Client: The target is the caspase family p20 domain-containing protein from Capitella teleta.

Target sequence, possibly a single domain: MESCKYPGHALVINNHQFKTDDLSNREGWKADSENLQKLFNFLGFEQLELCNLNAEEMKEAIANFARDEKSLNANSLAVVIMTHGGENSFFGVDGKKIHPHDDVVLNFDRDNAPDLIEKPKLFIFQACRLSEAKASLNWRK

Starting minibinder: MKEEEFEVVREIILEILEADLNGEDKDAFKERTYKTPDGTIIKVKREVPSSGVDRYKIELPDAVFYVYVMVDN

The two are predicted to dock like this:
């Protein structure tokens, strides 16, 4: 019997309009959104895209997604965060940070999300590097 | 991000997912290099963080992707 209900459910957070001077706006955000839509359409995921969240709103959106009825009824889950950041920190539009492992991935482990046990979970963190060059003042050619 | 760069990233993510679901040797992803048709170099490195959740770093000239795959039981 072919399953065609909810092969997957995805949350996409696409921060591109920053409220601090040291984080430049991400001009390619629309292309990023379209690229992810193509990926999730191929995988059969239904996606929810949220834009321009501060750090606390990001944490709340991720926690709500872990409890969402669509997530409970999906065979697999994905969380995508596209913003400025690095290996261990990603920015809300307010310039405050979240941490990929502690603030995102752990929401979905067996201790914090027992109803999601055995569902494959994909996490994608995309960091743009342009603001680092400007903030460091390494602009010489 | 350029469409052809993302097409390569997408294929890398799909390869990782397929290998993980099939229980394949993860050492194949320890370090790889891909090239887009226009010559952009994309580097992939598998990292094993202390928590036991695999992380893949996919580096492009102007962006980095950190990809985690988790299937716990």

Consultant: Every structure and binding outcome here is a computed prediction, untested by experiment.

Client: What does Leu14→Phe/Phe65→Tyr do to the starting binder?

Consultant: Predicted affinity decreases, so the start remains the working design. In the binder's first helix, Phe14 lies against target Phe42 and Leu43, as leucine does. In its fourth strand, Tyr65 keeps phenylalanine's contacts with target Ile124 and Gln126. Binder Phe6 loses touch with target Leu36, but the contacts offer no clear explanation, and this pair cannot separate the two replacements.

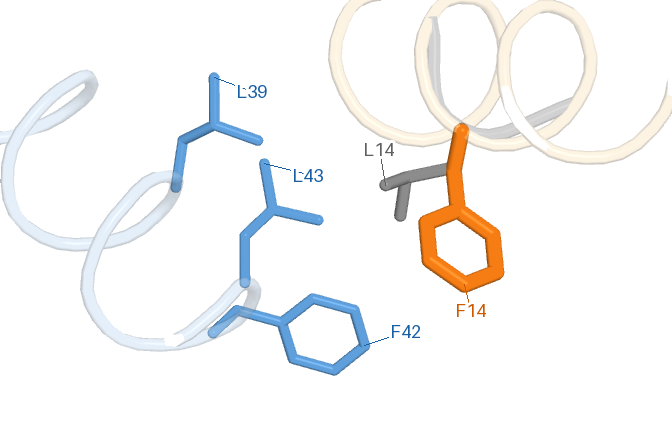
Leu14→Phe beside target Leu39, Phe42 and Leu43, with the old side chain gray, the new one orange and target residues blue. Dashes in these pictures mark polar contacts in a single prediction; only those that persist from model to model count as bonds in the text.

Client: How about Phe6→Val/Ala63→Trp?

Consultant: The predicted effect is strongly negative. Phe6, in the first helix, spans target Asn35, Leu36 and Leu39, whereas the smaller valine reaches only Asn35. On the fourth strand, Ala63 hardly meets the target, while tryptophan rests against its Gln126, Ala127 and Cys128. Lost helix packing may outweigh that added surface, or the tryptophan may itself fit poorly.

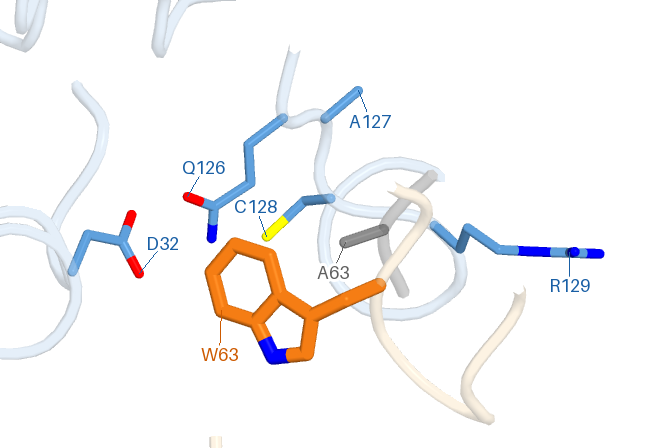
Ala63→Trp with target Asp32, Gln126, Ala127, Cys128 and Arg129.

Client: And Val67→Ile/Met70→Leu, both in the fourth strand?

Consultant: Predicted affinity is essentially unchanged, and neither is kept. Either side chain at binder position 67 only grazes target Leu122, Phe123 and Ile124. Leu70 retains methionine's backbone hydrogen bond to target Lys121 and its contact with Phe123, though it stops packing against Lys121. These hydrophobic exchanges appear tolerated together.

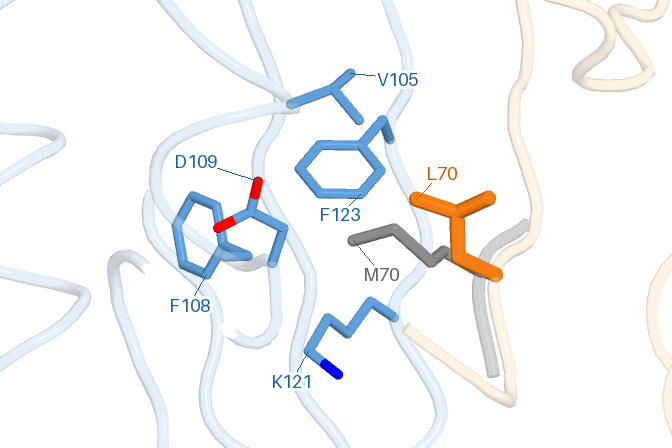
Met70→Leu among target Val105, Phe108, Lys121 and Phe123.

Client: What happens with Phe65→Asn alone?

Consultant: It has a negative predicted effect. The phenylalanine ring covers target Ile124 and Gln126, but asparagine touches only Gln126. Next door, binder Tyr66 also loses contact with target Gly86 and Phe90. A short polar side chain is probably a poor partner for the nonpolar surface around Ile124.

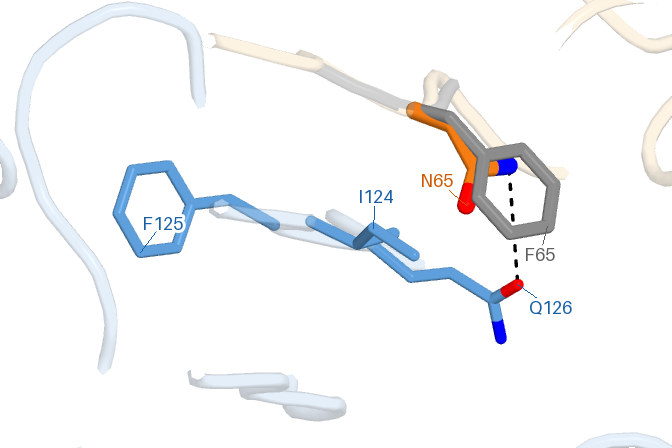
Phe65→Asn beside target Ile124, Phe125 and Gln126.

Client: And Phe65→His?

Consultant: Predicted affinity decreases sharply. Histidine keeps the contact with target Gln126 and adds a hydrogen bond to it, yet gives up Ile124. A new hydrogen bond evidently need not pay for a smaller, more polar side chain. Why the loss exceeds asparagine's is unclear from the contacts.

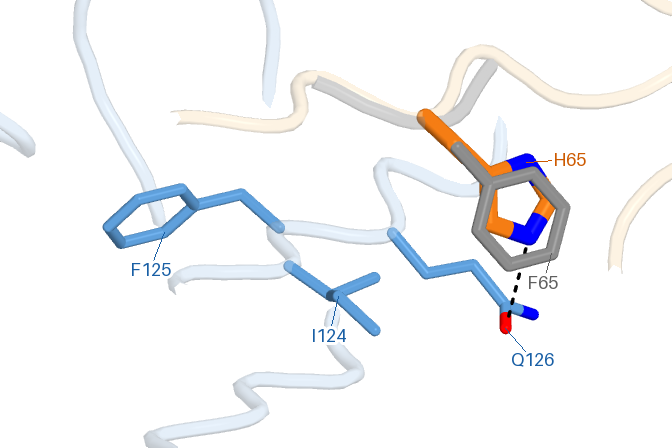
Phe65→His beside target Ile124, Phe125 and Gln126.

Client: What about Phe6→Val/Tyr68→Leu?

Consultant: This variant brings a large decrease in predicted affinity. Val6 again loses target Leu36 and Leu39. On the fourth strand, Leu68 preserves tyrosine's backbone bond to target Phe123 and its packing with Phe123 and Phe125, but falls short of Val105. Binder Phe65 and Tyr66 shed contacts too. Both replacements shrink an aromatic side chain, so either could be responsible.

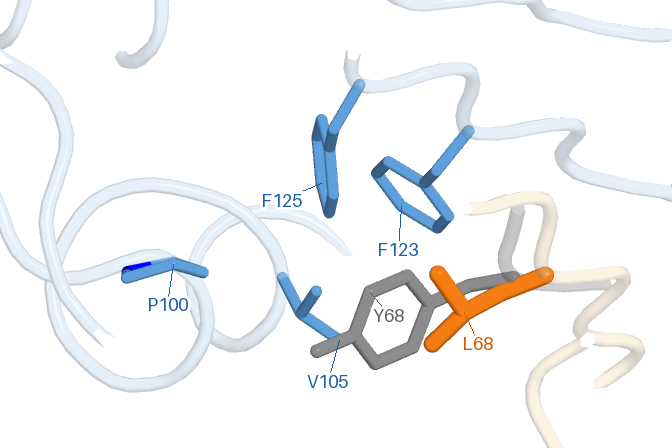
Tyr68→Leu among target Pro100, Val105, Phe123 and Phe125.

Client: How does Glu3→Asp/Ile13→Val fare?

Consultant: The predicted effect is negative. Each replacement trims one carbon from a side chain in the first helix. Asp3 lacks glutamate's salt bridge to target Lys38, and Val13 only brushes target Leu122, where isoleucine sits snugly. Reach may matter even when chemistry is conserved, though the two losses cannot be weighed separately.

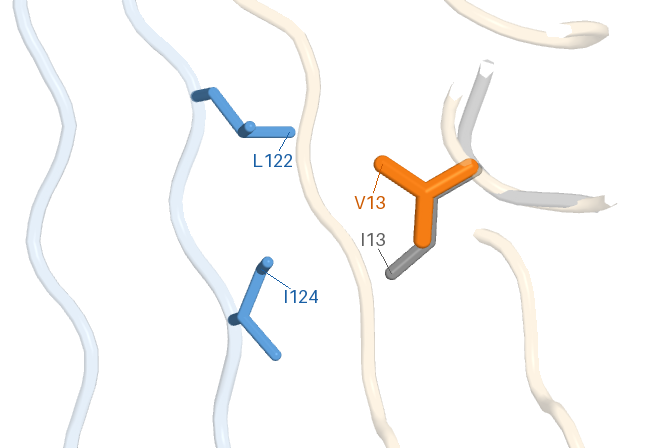
Ile13→Val near target Leu122 and Ile124.

Client: What does Tyr66→Trp give?

Consultant: A neutral predicted effect, so tyrosine stays. Both rings, projecting from the fourth strand, contact target Gly86, Glu87, Phe90 and Phe125, and the backbone bond to Phe125 persists. Tyrosine's hydrogen bond to the Glu87 backbone disappears, suggesting that it is dispensable when a large aromatic ring covers this patch.

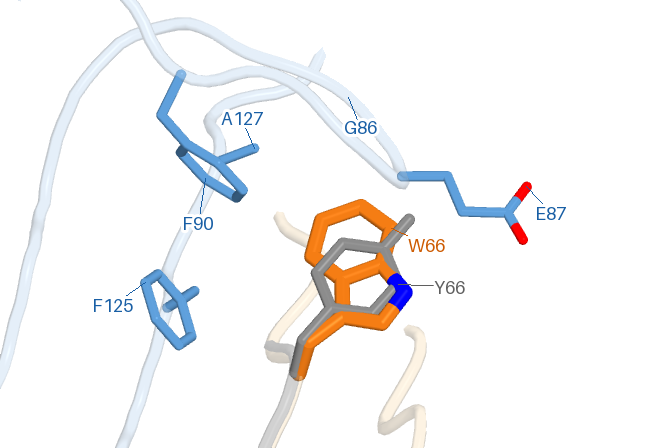
Tyr66→Trp with target Gly86, Glu87, Phe90 and Phe125.

Client: What about Leu14→Ala/Val64→Ile?

Consultant: Predicted affinity decreases steeply. Ala14 still meets target Phe42 but loses leucine's contact with Leu43. On the fourth strand, Ile64 behaves like valine, bonding to the backbone of target Ala127 and leaning on Arg129. A gap under the helix is a plausible cause, but binder Phe65 and Tyr66 also lose packing, so a disturbance from the neighboring isoleucine remains possible.

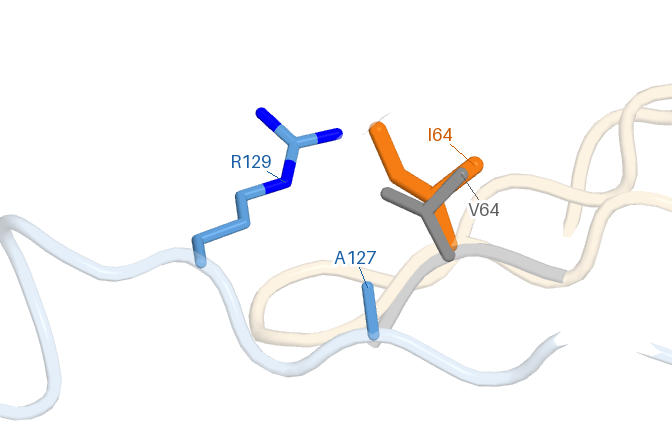
Val64→Ile beside target Ala127 and Arg129.

Client: And Tyr68→Trp?

Consultant: Predicted affinity increases, and this variant becomes the working design. Tryptophan keeps the backbone bond to target Phe123 and the contacts with Val105, Phe123 and Phe125, while extending to Pro100. Its larger ring system probably fills this hydrophobic site more completely. The gain comes even though binder Arg55 loses its salt bridge to target Glu87, and binder Ile13 its packing against target Leu122.

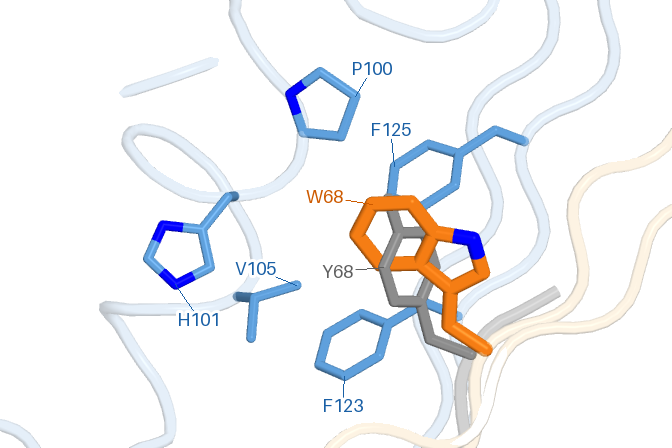
Tyr68→Trp among target Pro100, His101, Val105, Phe123 and Phe125.

Client: From there, what does Ala63→Met/Trp68→Tyr do?

Consultant: The predicted effect is negative, so the working design keeps Trp68. Met63 reaches target Gln126, which alanine does not, but returning to tyrosine gives up target Pro100. Binder Arg55 regains its salt bridge, while binder Leu21 leaves target Pro120. Undoing the tryptophan probably explains the decline, although methionine's own contribution is not isolated.

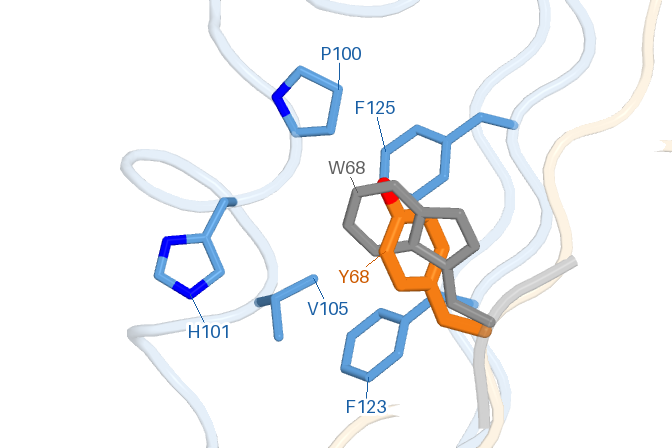
Trp68→Tyr among target Pro100, His101, Val105, Phe123 and Phe125.

Client: How does Met70→Glu turn out?

Consultant: It decreases predicted affinity. In the working design, methionine nestles among target Val105, Phe108, Lys121 and Phe123. Glutamate retains the backbone bond but loses the packing with Phe108 and Lys121, and binder Trp68 slips off target Pro100. Placing a charge in this largely nonpolar site is probably costly, and no salt bridge to the nearby lysine forms to compensate.

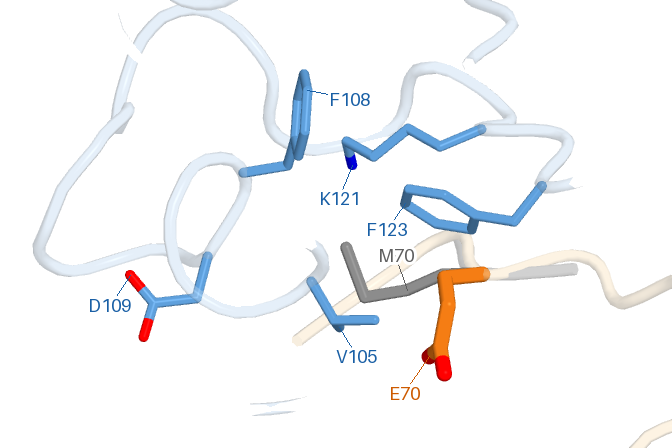
Met70→Glu with target Val105, Phe108, Asp109, Lys121 and Phe123.

Client: What about Arg10→Asn in the first helix?

Consultant: Predicted affinity holds about level, and arginine stays. Asparagine keeps the contact with target Leu39 and adds a hydrogen bond to Asn35. Binder Ile13 and Leu14 now touch target Leu39 while binder Phe6 lets go of it, so the packing seems to be redistributed without a net gain.

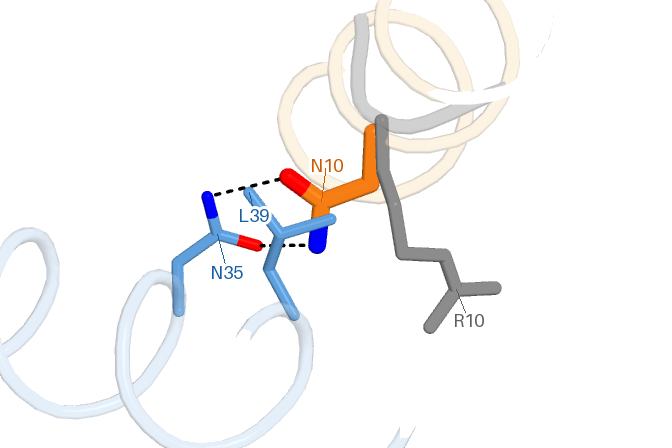
Arg10→Asn beside target Asn35 and Leu39.

Client: And Phe65→Tyr by itself?

Consultant: Its predicted effect is neutral, and it is not kept. In this working design, phenylalanine rests only on target Gln126; tyrosine does likewise and adds a hydrogen bond, to no apparent advantage. This hints that Leu14→Phe is the costly half of the first variant, though the background differs.

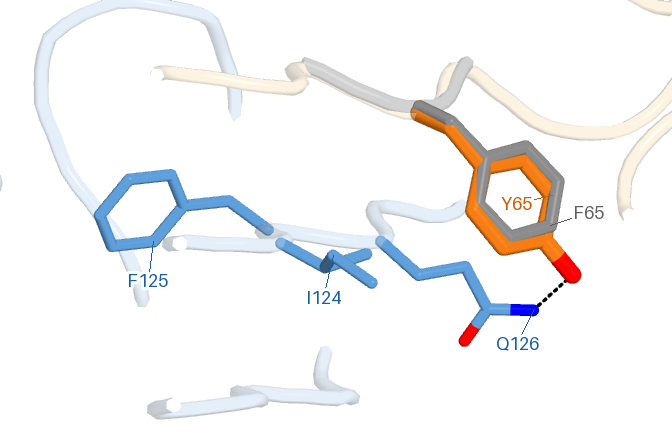
Phe65→Tyr beside target Ile124, Phe125 and Gln126.

Client: What comes of Lys2→Arg/Leu21→Tyr?

Consultant: Little changes in predicted affinity, so the working design stands. In the binder's opening loop, either basic side chain merely skims target Asn35. In the first helix, Tyr21 gives up leucine's contact with target Pro120 and finds no lasting substitute. Both positions appear peripheral.

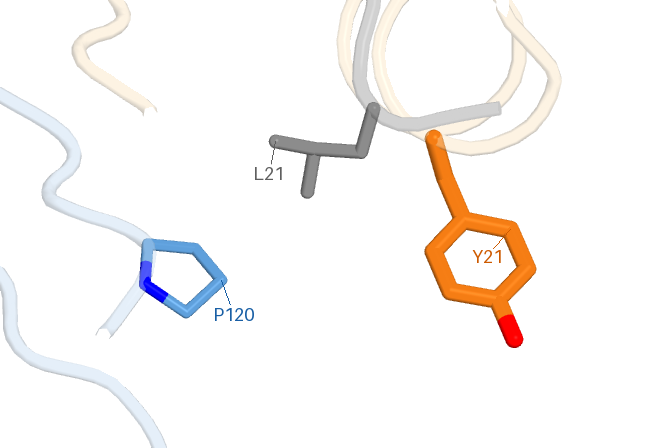
Leu21→Tyr near target Pro120.

Client: How about Phe6→Arg/Phe65→Met?

Consultant: The predicted effect is positive, and both join Trp68 in the working design. Arg6 leaves target Leu36 and Leu39 to lie along Ala31 and Asn35, forming a salt bridge with Asp32 and a hydrogen bond to the Gly28 backbone. Its own backbone bonds to Asn35. Binder Arg10 also gains a bond to target Asn35, though it approaches the like-charged Lys38. Met65 simply keeps phenylalanine's contact with target Gln126. The new polar network is a plausible source of the gain, but this variant cannot divide the credit.

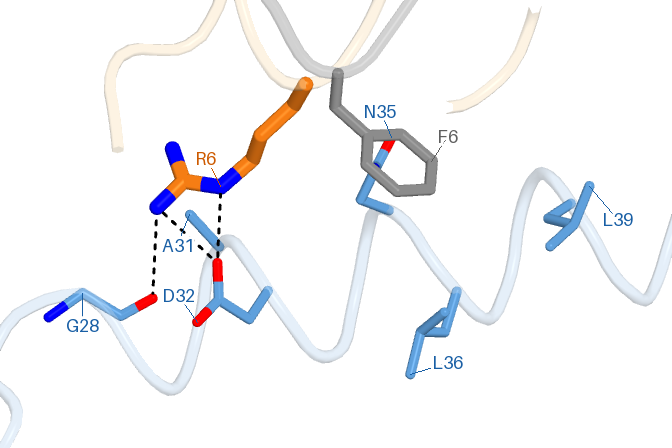
Phe6→Arg with target Gly28, Ala31, Asp32, Asn35, Leu36 and Leu39.

Client: And Arg6→Met?

Consultant: Predicted affinity decreases, so arginine stays. Methionine lies against target Asn35 and Leu39 but cannot reproduce the salt bridge to Asp32 or the bond to Gly28. Binder Arg10 loses its hold on target Asn35 as well. With Met65 unchanged, this supports a contribution from Arg6 itself, probably through those polar contacts.

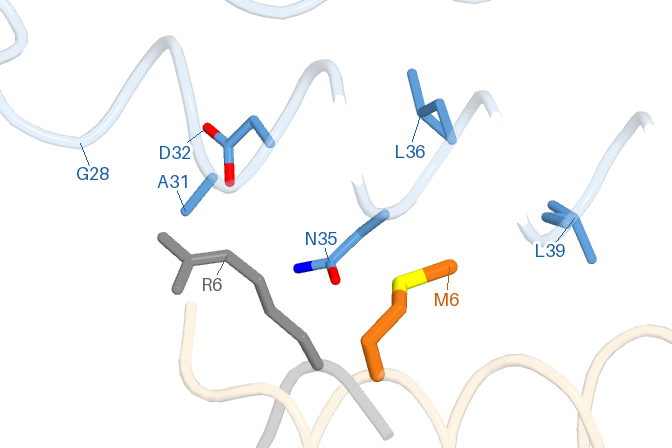
Arg6→Met with target Gly28, Ala31, Asp32, Asn35, Leu36 and Leu39.

Client: Which design is best overall?

Consultant: The one carrying Phe6→Arg/Phe65→Met/Tyr68→Trp. Its predicted affinity increases greatly over the start, and its interface is modelled with confidence.

Final sequence: MKEEEREVVREIILEILEADLNGEDKDAFKERTYKTPDGTIIKVKREVPSSGVDRYKIELPDAVMYVWVMVDN

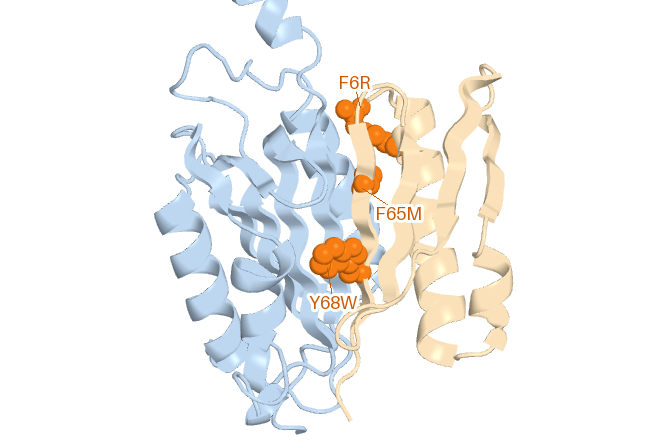
The final complex, with the target pale blue, the binder pale orange and the side chains that differ from the start as orange spheres.

Client: So what does this target want from a binder?

Consultant: The predictions favor a strand paired with the target's, with backbone bonds from binder positions 62, 64, 66, 68 and 70 to target Arg129, Ala127, Phe125, Phe123 and Lys121. Along it, they favor tryptophan at 68 to reach target Pro100, a large aromatic at 66, and a hydrophobic side chain at 70. Position 65 accommodates phenylalanine, tyrosine or, alongside Arg6, methionine.

On the binder's first helix, they favor arginine at 6, facing target Asp32 and Gly28, and aliphatic side chains at 13, 14 and 17 to cover the patch formed by target Leu39, Phe42, Leu43, Leu122 and Ile124.

They disfavor asparagine or histidine at binder position 65, glutamate at 70, and methionine in place of Arg6. Shrinking positions 3, 6, 13, 14 or 68 also looks risky, though that evidence comes from paired replacements. An extra hydrogen bond alone, at 10 or 65, brings no predicted gain.